The starting design is a helical minibinder of 67 residues that lays two helices across the strands of its target, the CRISPR-associated endoribonuclease Cas2.

Target sequence: MYLIVVYDVDVSRVNSVRKTLRQFLNWIQNSVFEGELAESDFLELKDRLKKITKGEDSIIFFKFKAKYSFEKIIVGKDKSPVDNLI

Starting design: MSERERRIIKVRRTIRKLAGALQVFYRAFLEKLGEGELKEAEENLERAIFTGIIIISLIKELRELMQ

Predicted complex (target, then binder):
């Protein structure tokens, strides 16, 4: 599964949170990590972060499993081939 | 400050952080595309799109909080 993680944690704990996230995910920029994780690694990461955070800390995980899909539907496309007959 | 106001501030902060991440992904996409590294270009663009979907969801939440 692909994850984006955003955190807002107390300065006294931010280094521990960042070090933990770095073991599983890639740092992008201030307070944001991303990467692909198996479910078991995600559960382990959550468990470890829970042990080092306190009530005012915030760590948000955005999970995305599905690929994007769309259909391309054209109205009027086939009316244009005539332009090239001349 | 009310709990609603605190939530609004937090959601706006999260949006700003994600917007920064989106910029990183999008710039990497353009760079890799220009270099002909199509697999890496695709991956970075997918990450930017995914980030944008999250931001859209957070903007919808923000609109509800501000009603």

On the binder's first helix, R13 forms a salt bridge with target D8, K17 hydrogen-bonds with target Y7 and Q29, and L18, V24 and F25 cover a hydrophobic stretch including target V6, F62 and I28. On the second, R47 pairs with target E34, while I49, F50 and I54 meet a largely aromatic patch including target Y2, F64 and Y68. All structures and binding outcomes here are computed, and none has been measured.

## Step 1: position 49

What does I49T do to the starting design? It ranks about the same and is not kept. Threonine rests against target Y68 as isoleucine does, so this contact seems to tolerate a smaller, more polar side chain.

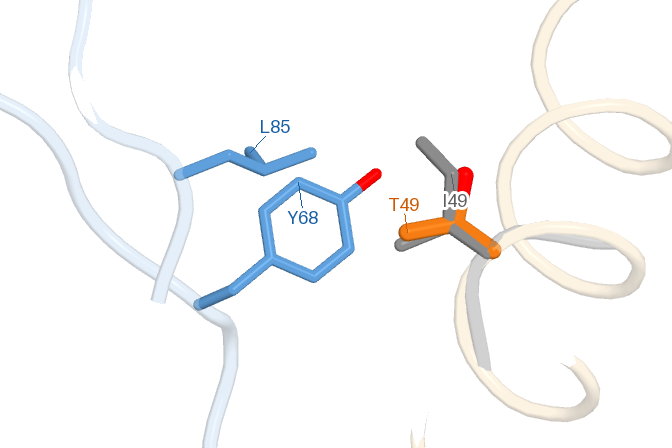
I49T beside target Y68 and L85, with the old side chain gray, the new one orange and target residues blue. Here and below, any dashes link polar atoms that lie close in one sampled model; the text counts only contacts that most of the models share.

## Step 2: positions 13 and 17

How does R13L+K17Q fare? It ranks worse and is dropped. The model cannot place this variant reliably. Leucine cannot keep the salt bridge to target D8, and glutamine may not reach the backbone of target Y7 as lysine does; either could be responsible.

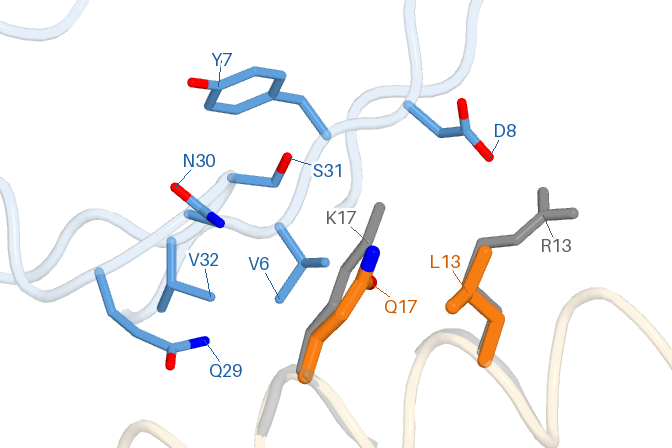
R13L+K17Q laid onto the earlier pose, near target Y7, D8 and Q29.

## Step 3: positions 47 and 50

What comes of R47K+F50L? The pair is predicted to boost binding and becomes the current lead. Lysine keeps the salt bridge to target E34 and also lies against that residue, while leucine retains phenylalanine's contacts with target Y2, F64 and Y68. Binder A21 now meets target V32. The smaller side chains may fit more easily, but their contributions cannot be separated.

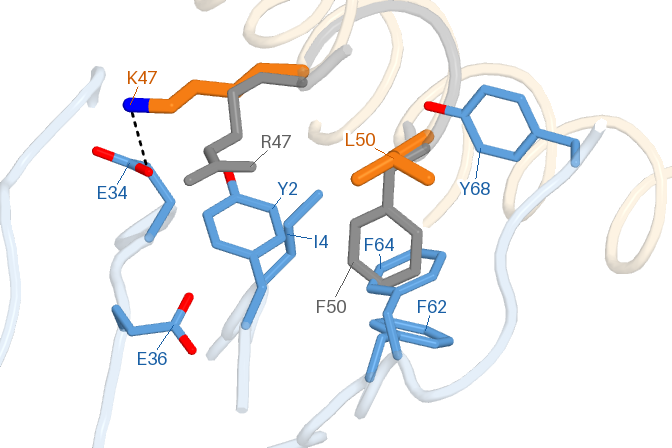
R47K+F50L with target Y2, E34, F64 and Y68.

## Step 4: positions 21 and 25

Where does A21Q+F25H land? It ranks far worse, so the current lead stands. No dependable pose emerges. Binder A21 sits against target V32 and F25 against target I28 and E34, so crowding by glutamine or the loss of a hydrophobic ring could explain the fall.

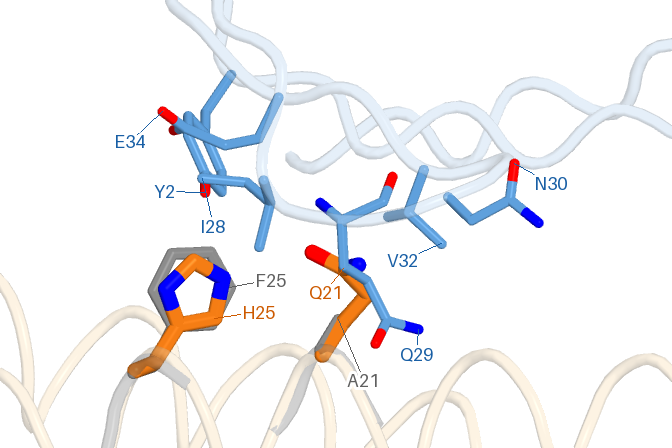
A21Q+F25H laid onto the earlier pose, by target I28, V32 and E34.

## Step 5: positions 13 and 50

What happens with R13K+L50R? It ranks far better and takes over as the current lead. K13 keeps the bridge to target D8 and nestles against it. R50 lies along target Y2 and F64 and reaches the loop at target K67, hydrogen-bonding to its backbone. Binder I53, I54 and S57 also gain contact with target F70. A better-seated second helix may be the reason, though neither substitution is tested alone.

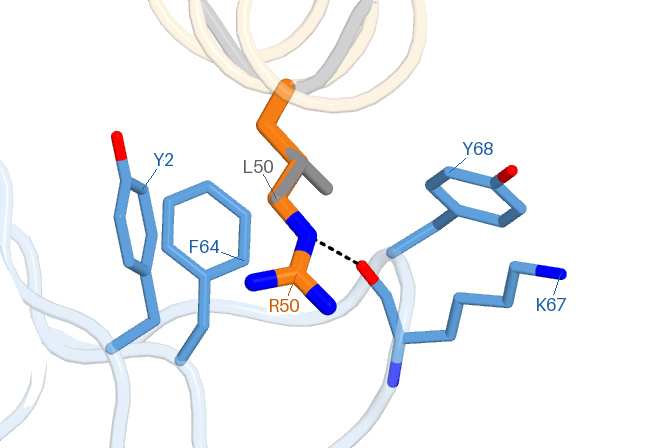
L50R with target Y2, F64, K67 and Y68, the old binder laid onto the new pose.

## Step 6: positions 6 and 53

Does R6H+I53Y change the ranking? Hardly, and it is set aside. Binder R6 only grazes target E56, so histidine has little to lose there. Y53 stays on target Y68 and trades target F70 for I86, apparently an even exchange.

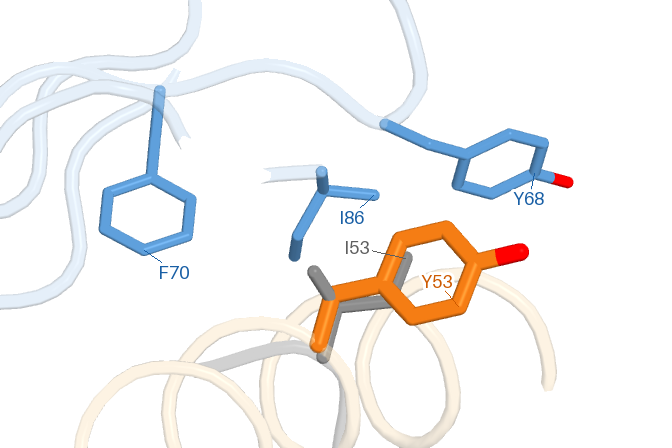
I53Y among target Y68, F70 and I86.

## Step 7: position 46

What is the effect of E46D? This substitution is predicted to boost binding and joins the current lead. Glutamate merely leans on target K67, whereas aspartate forms a salt bridge with it and a hydrogen bond to target Y68. The charge is unchanged, so the shorter side chain probably places it better.

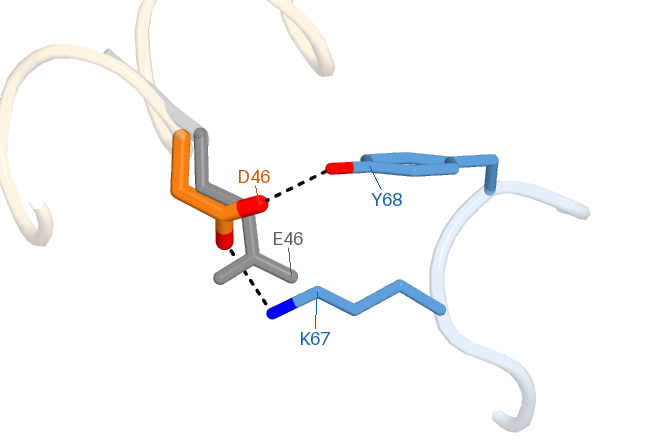
E46D next to target K67 and Y68.

## Step 8: positions 26 and 50

How does Y26F+R50M compare? It ranks level with the current lead and is not adopted. Binder position 26 has no lasting target contact either way. Methionine stays against target Y2, F64 and K67, giving up the backbone hydrogen bond and the contact with target Y68, but also removing a positive charge beside K67. These effects may cancel, and a long, flexible chain may matter more than its charged tip.

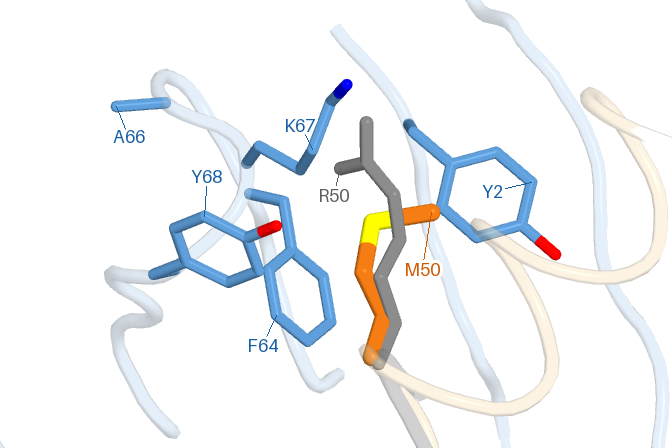
R50M with target Y2, F64, K67 and Y68.

## Step 9: positions 18 and 46

What follows from L18K+D46Y? Predicted binding diminishes sharply, and the pair is discarded. The variant's placement is uncertain. Lysine would bring a charge onto hydrophobic target V6 and F62, and tyrosine cannot form aspartate's salt bridge to target K67; both are plausible costs.

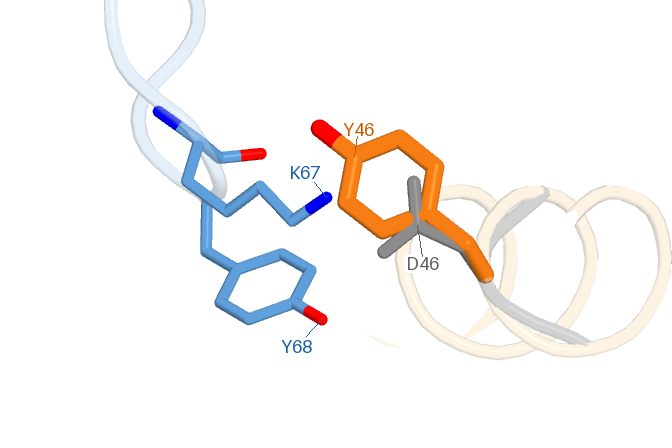
D46Y laid onto the earlier pose, beside target K67 and Y68.

## Step 10: positions 50 and 57

How does the design respond to R50Y+S57I? It ranks far worse, and neither substitution is kept. Tyrosine touches target Y2, F64 and Y68 but loses all contact with target K67, while I57 meets target F70 just as serine does. A rigid ring may follow this surface poorly, although isoleucine's added bulk could also be at fault.

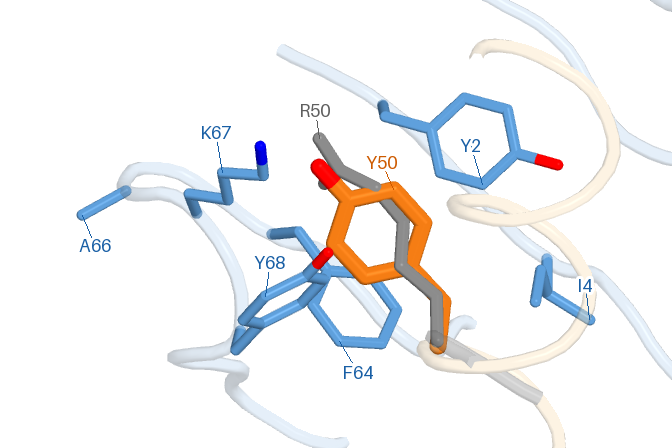
R50Y amid target Y2, F64, K67 and Y68.

## Step 11: position 18

What about L18W by itself? It is predicted to diminish binding greatly and is rejected. Leucine fits against target V6 and F62, but with tryptophan the model finds no trustworthy arrangement. Since both residues are hydrophobic, size is the likely problem.

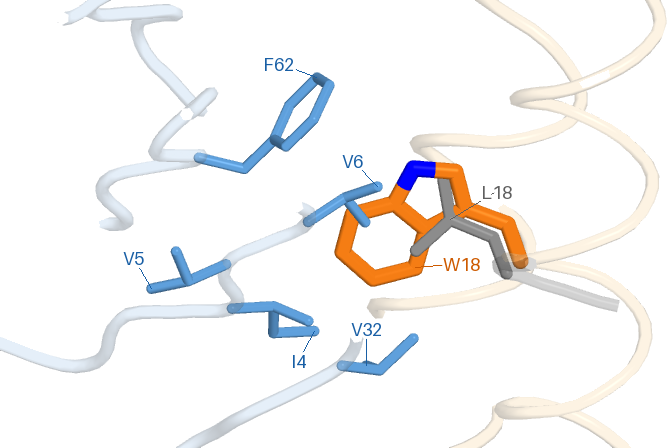
L18W near target V6, V32 and F62.

## Step 12: positions 21 and 53

Where does A21T+I53E rank? About even with the current lead, which stays. Threonine keeps alanine's contact with target V32, adds target I28 and hydrogen-bonds to target Q29. Glutamate only brushes target Y68 and F70, where isoleucine sits firmly. A gain on one helix may offset a loss on the other.

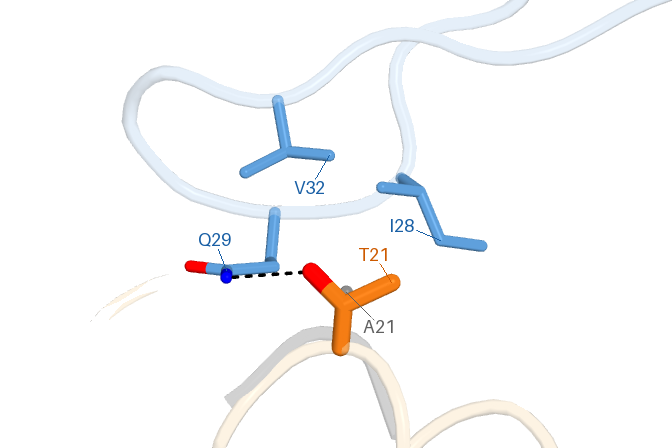
A21T with target I28, Q29 and V32.

## Step 13: positions 46 and 50

What does D46E+R50N bring? It ranks far worse and goes no further. E46 bridges to target K67 but loses the hydrogen bond to target Y68, reversing step 7. The short asparagine reaches only target F64, which likely adds to the cost. Binder K10 also loses its hydrogen bond to target S58.

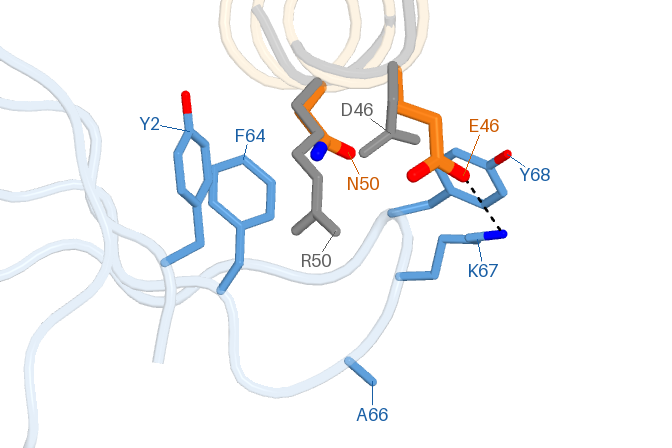
D46E+R50N by target Y2, F64, K67 and Y68.

## Step 14: positions 7 and 10

How does R7K+K10L turn out? It ranks better and becomes the current lead. Binder R7 sits near the like charge of target K72, whereas K7 makes no persistent target contact. L10 replaces a hydrogen bond to target S58 with close contact against it. Reduced repulsion, a snugger fit or both may account for the gain.

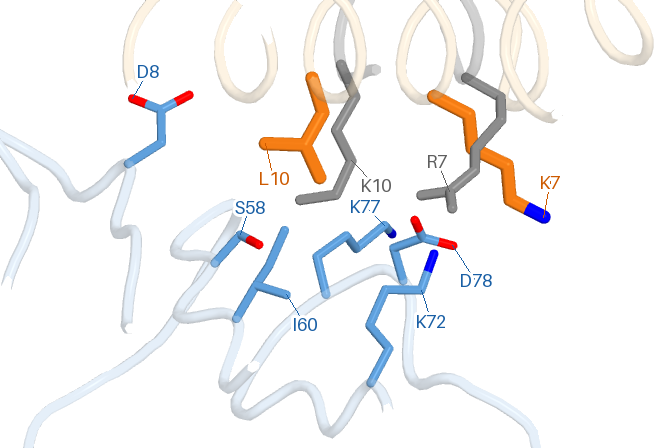
R7K+K10L near target S58, I60 and K72.

## Step 15: positions 24 and 46

What is predicted for V24A+D46S? Greatly diminished binding, so the current lead is unchanged. Valine covers target I28 and Q29, but alanine scarcely reaches I28. Serine gives up both the salt bridge to target K67 and the hydrogen bond to target Y68. Each helix loses contact, and the blame cannot be divided.

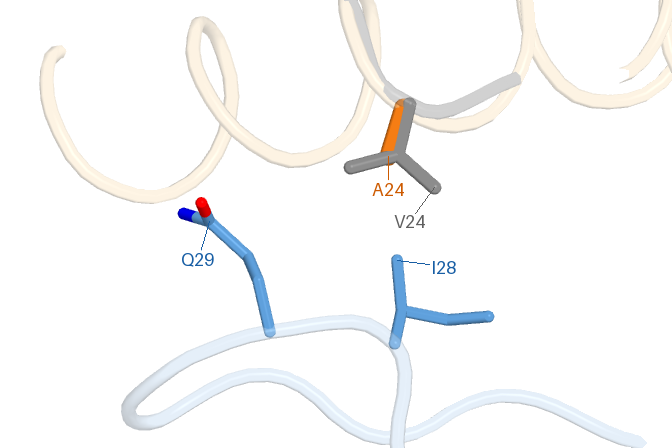
V24A beside target I28 and Q29.

## Step 16: positions 18 and 53

How does L18N+I53V rank? Far worse, and it is left behind. No reliable pose is found. Polar asparagine on target V6 and F62 is the likelier cause, since binder position 53 takes larger changes in steps 6 and 12 without a net loss. Valine's shorter reach toward target Y68 and F70 could still contribute.

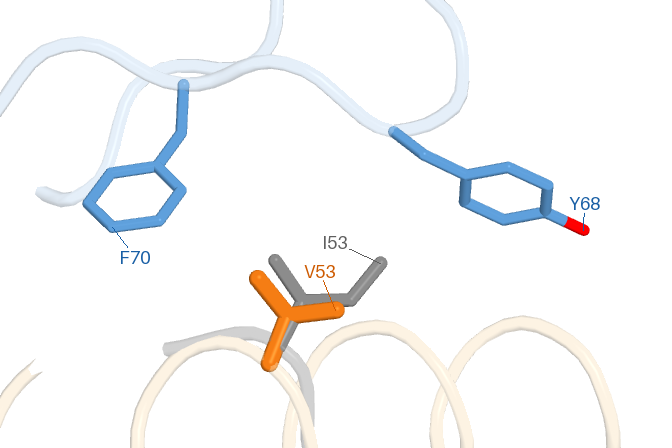
I53V laid onto the earlier pose, by target Y68 and F70.

## Step 17: positions 13 and 47

What results from K13R+K47V? The pair is predicted to diminish binding steeply and is not kept. The binder shifts: V47 loses lysine's hold on target Y2 and E34, and R13 leaves target D8 to pair with E34. Binder L10 loses target S58, and binder D46 and R50 lose target Y68. Arginine at 13 pairs with D8 in the starting design, so the missing charge at 47 is the likelier trigger.

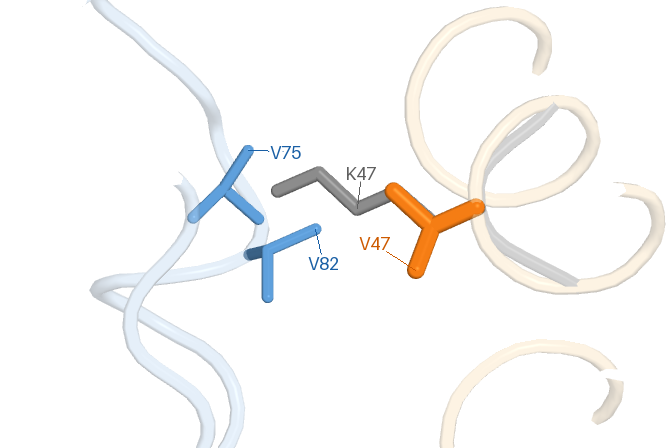
K47V with target V75 and V82, the old binder laid onto the new pose.

## What the predictions favor

The best design is the lead from step 14, carrying R7K+K10L+R13K+E46D+R47K+F50R. It ranks far better than the start, and its interface is predicted with confidence.

Final design: MSERERKIILVRKTIRKLAGALQVFYRAFLEKLGEGELKEAEENLDKAIRTGIIIISLIKELRELMQ

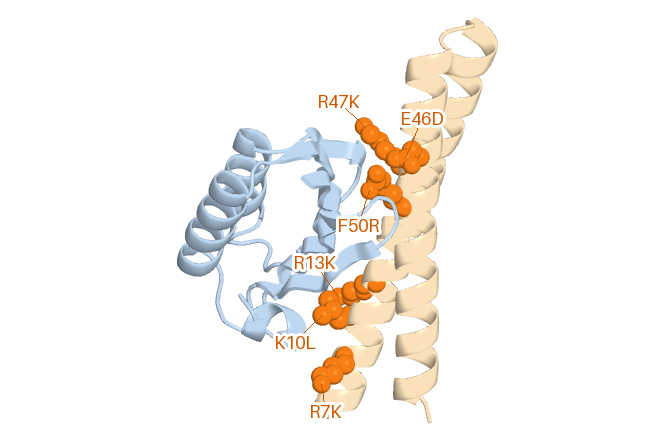
The final complex, with the target pale blue, the binder pale orange and side chains that differ from the start as orange spheres.

On the binder's first helix, the predictions favor leucine at 18 against target V6 and F62, a small residue at 21 over target V32, and hydrophobic V24 and F25 around target I28. Lysine at 13 pairs with target D8, lysine at 17 reaches the backbone of target Y7, and leucine at 10 rests on target S58.

On the second helix, they favor aspartate at 46 for target K67 and Y68, lysine at 47 for target E34, and a long, flexible arginine or methionine at 50 across target Y2, F64 and K67. Binder I54 covers target I4, F62, F64 and F70, though it is never varied. Positions 49 and 53 appear more forgiving.

The predictions argue against bulky, charged or polar replacements at 18, a ring or short side chain at 50, removing the charges at 46 and 47, and arginine at 7 near target K72. Most of this evidence comes from paired substitutions; the preference for aspartate over glutamate at 46 and for leucine over tryptophan at 18 each rests on a single change.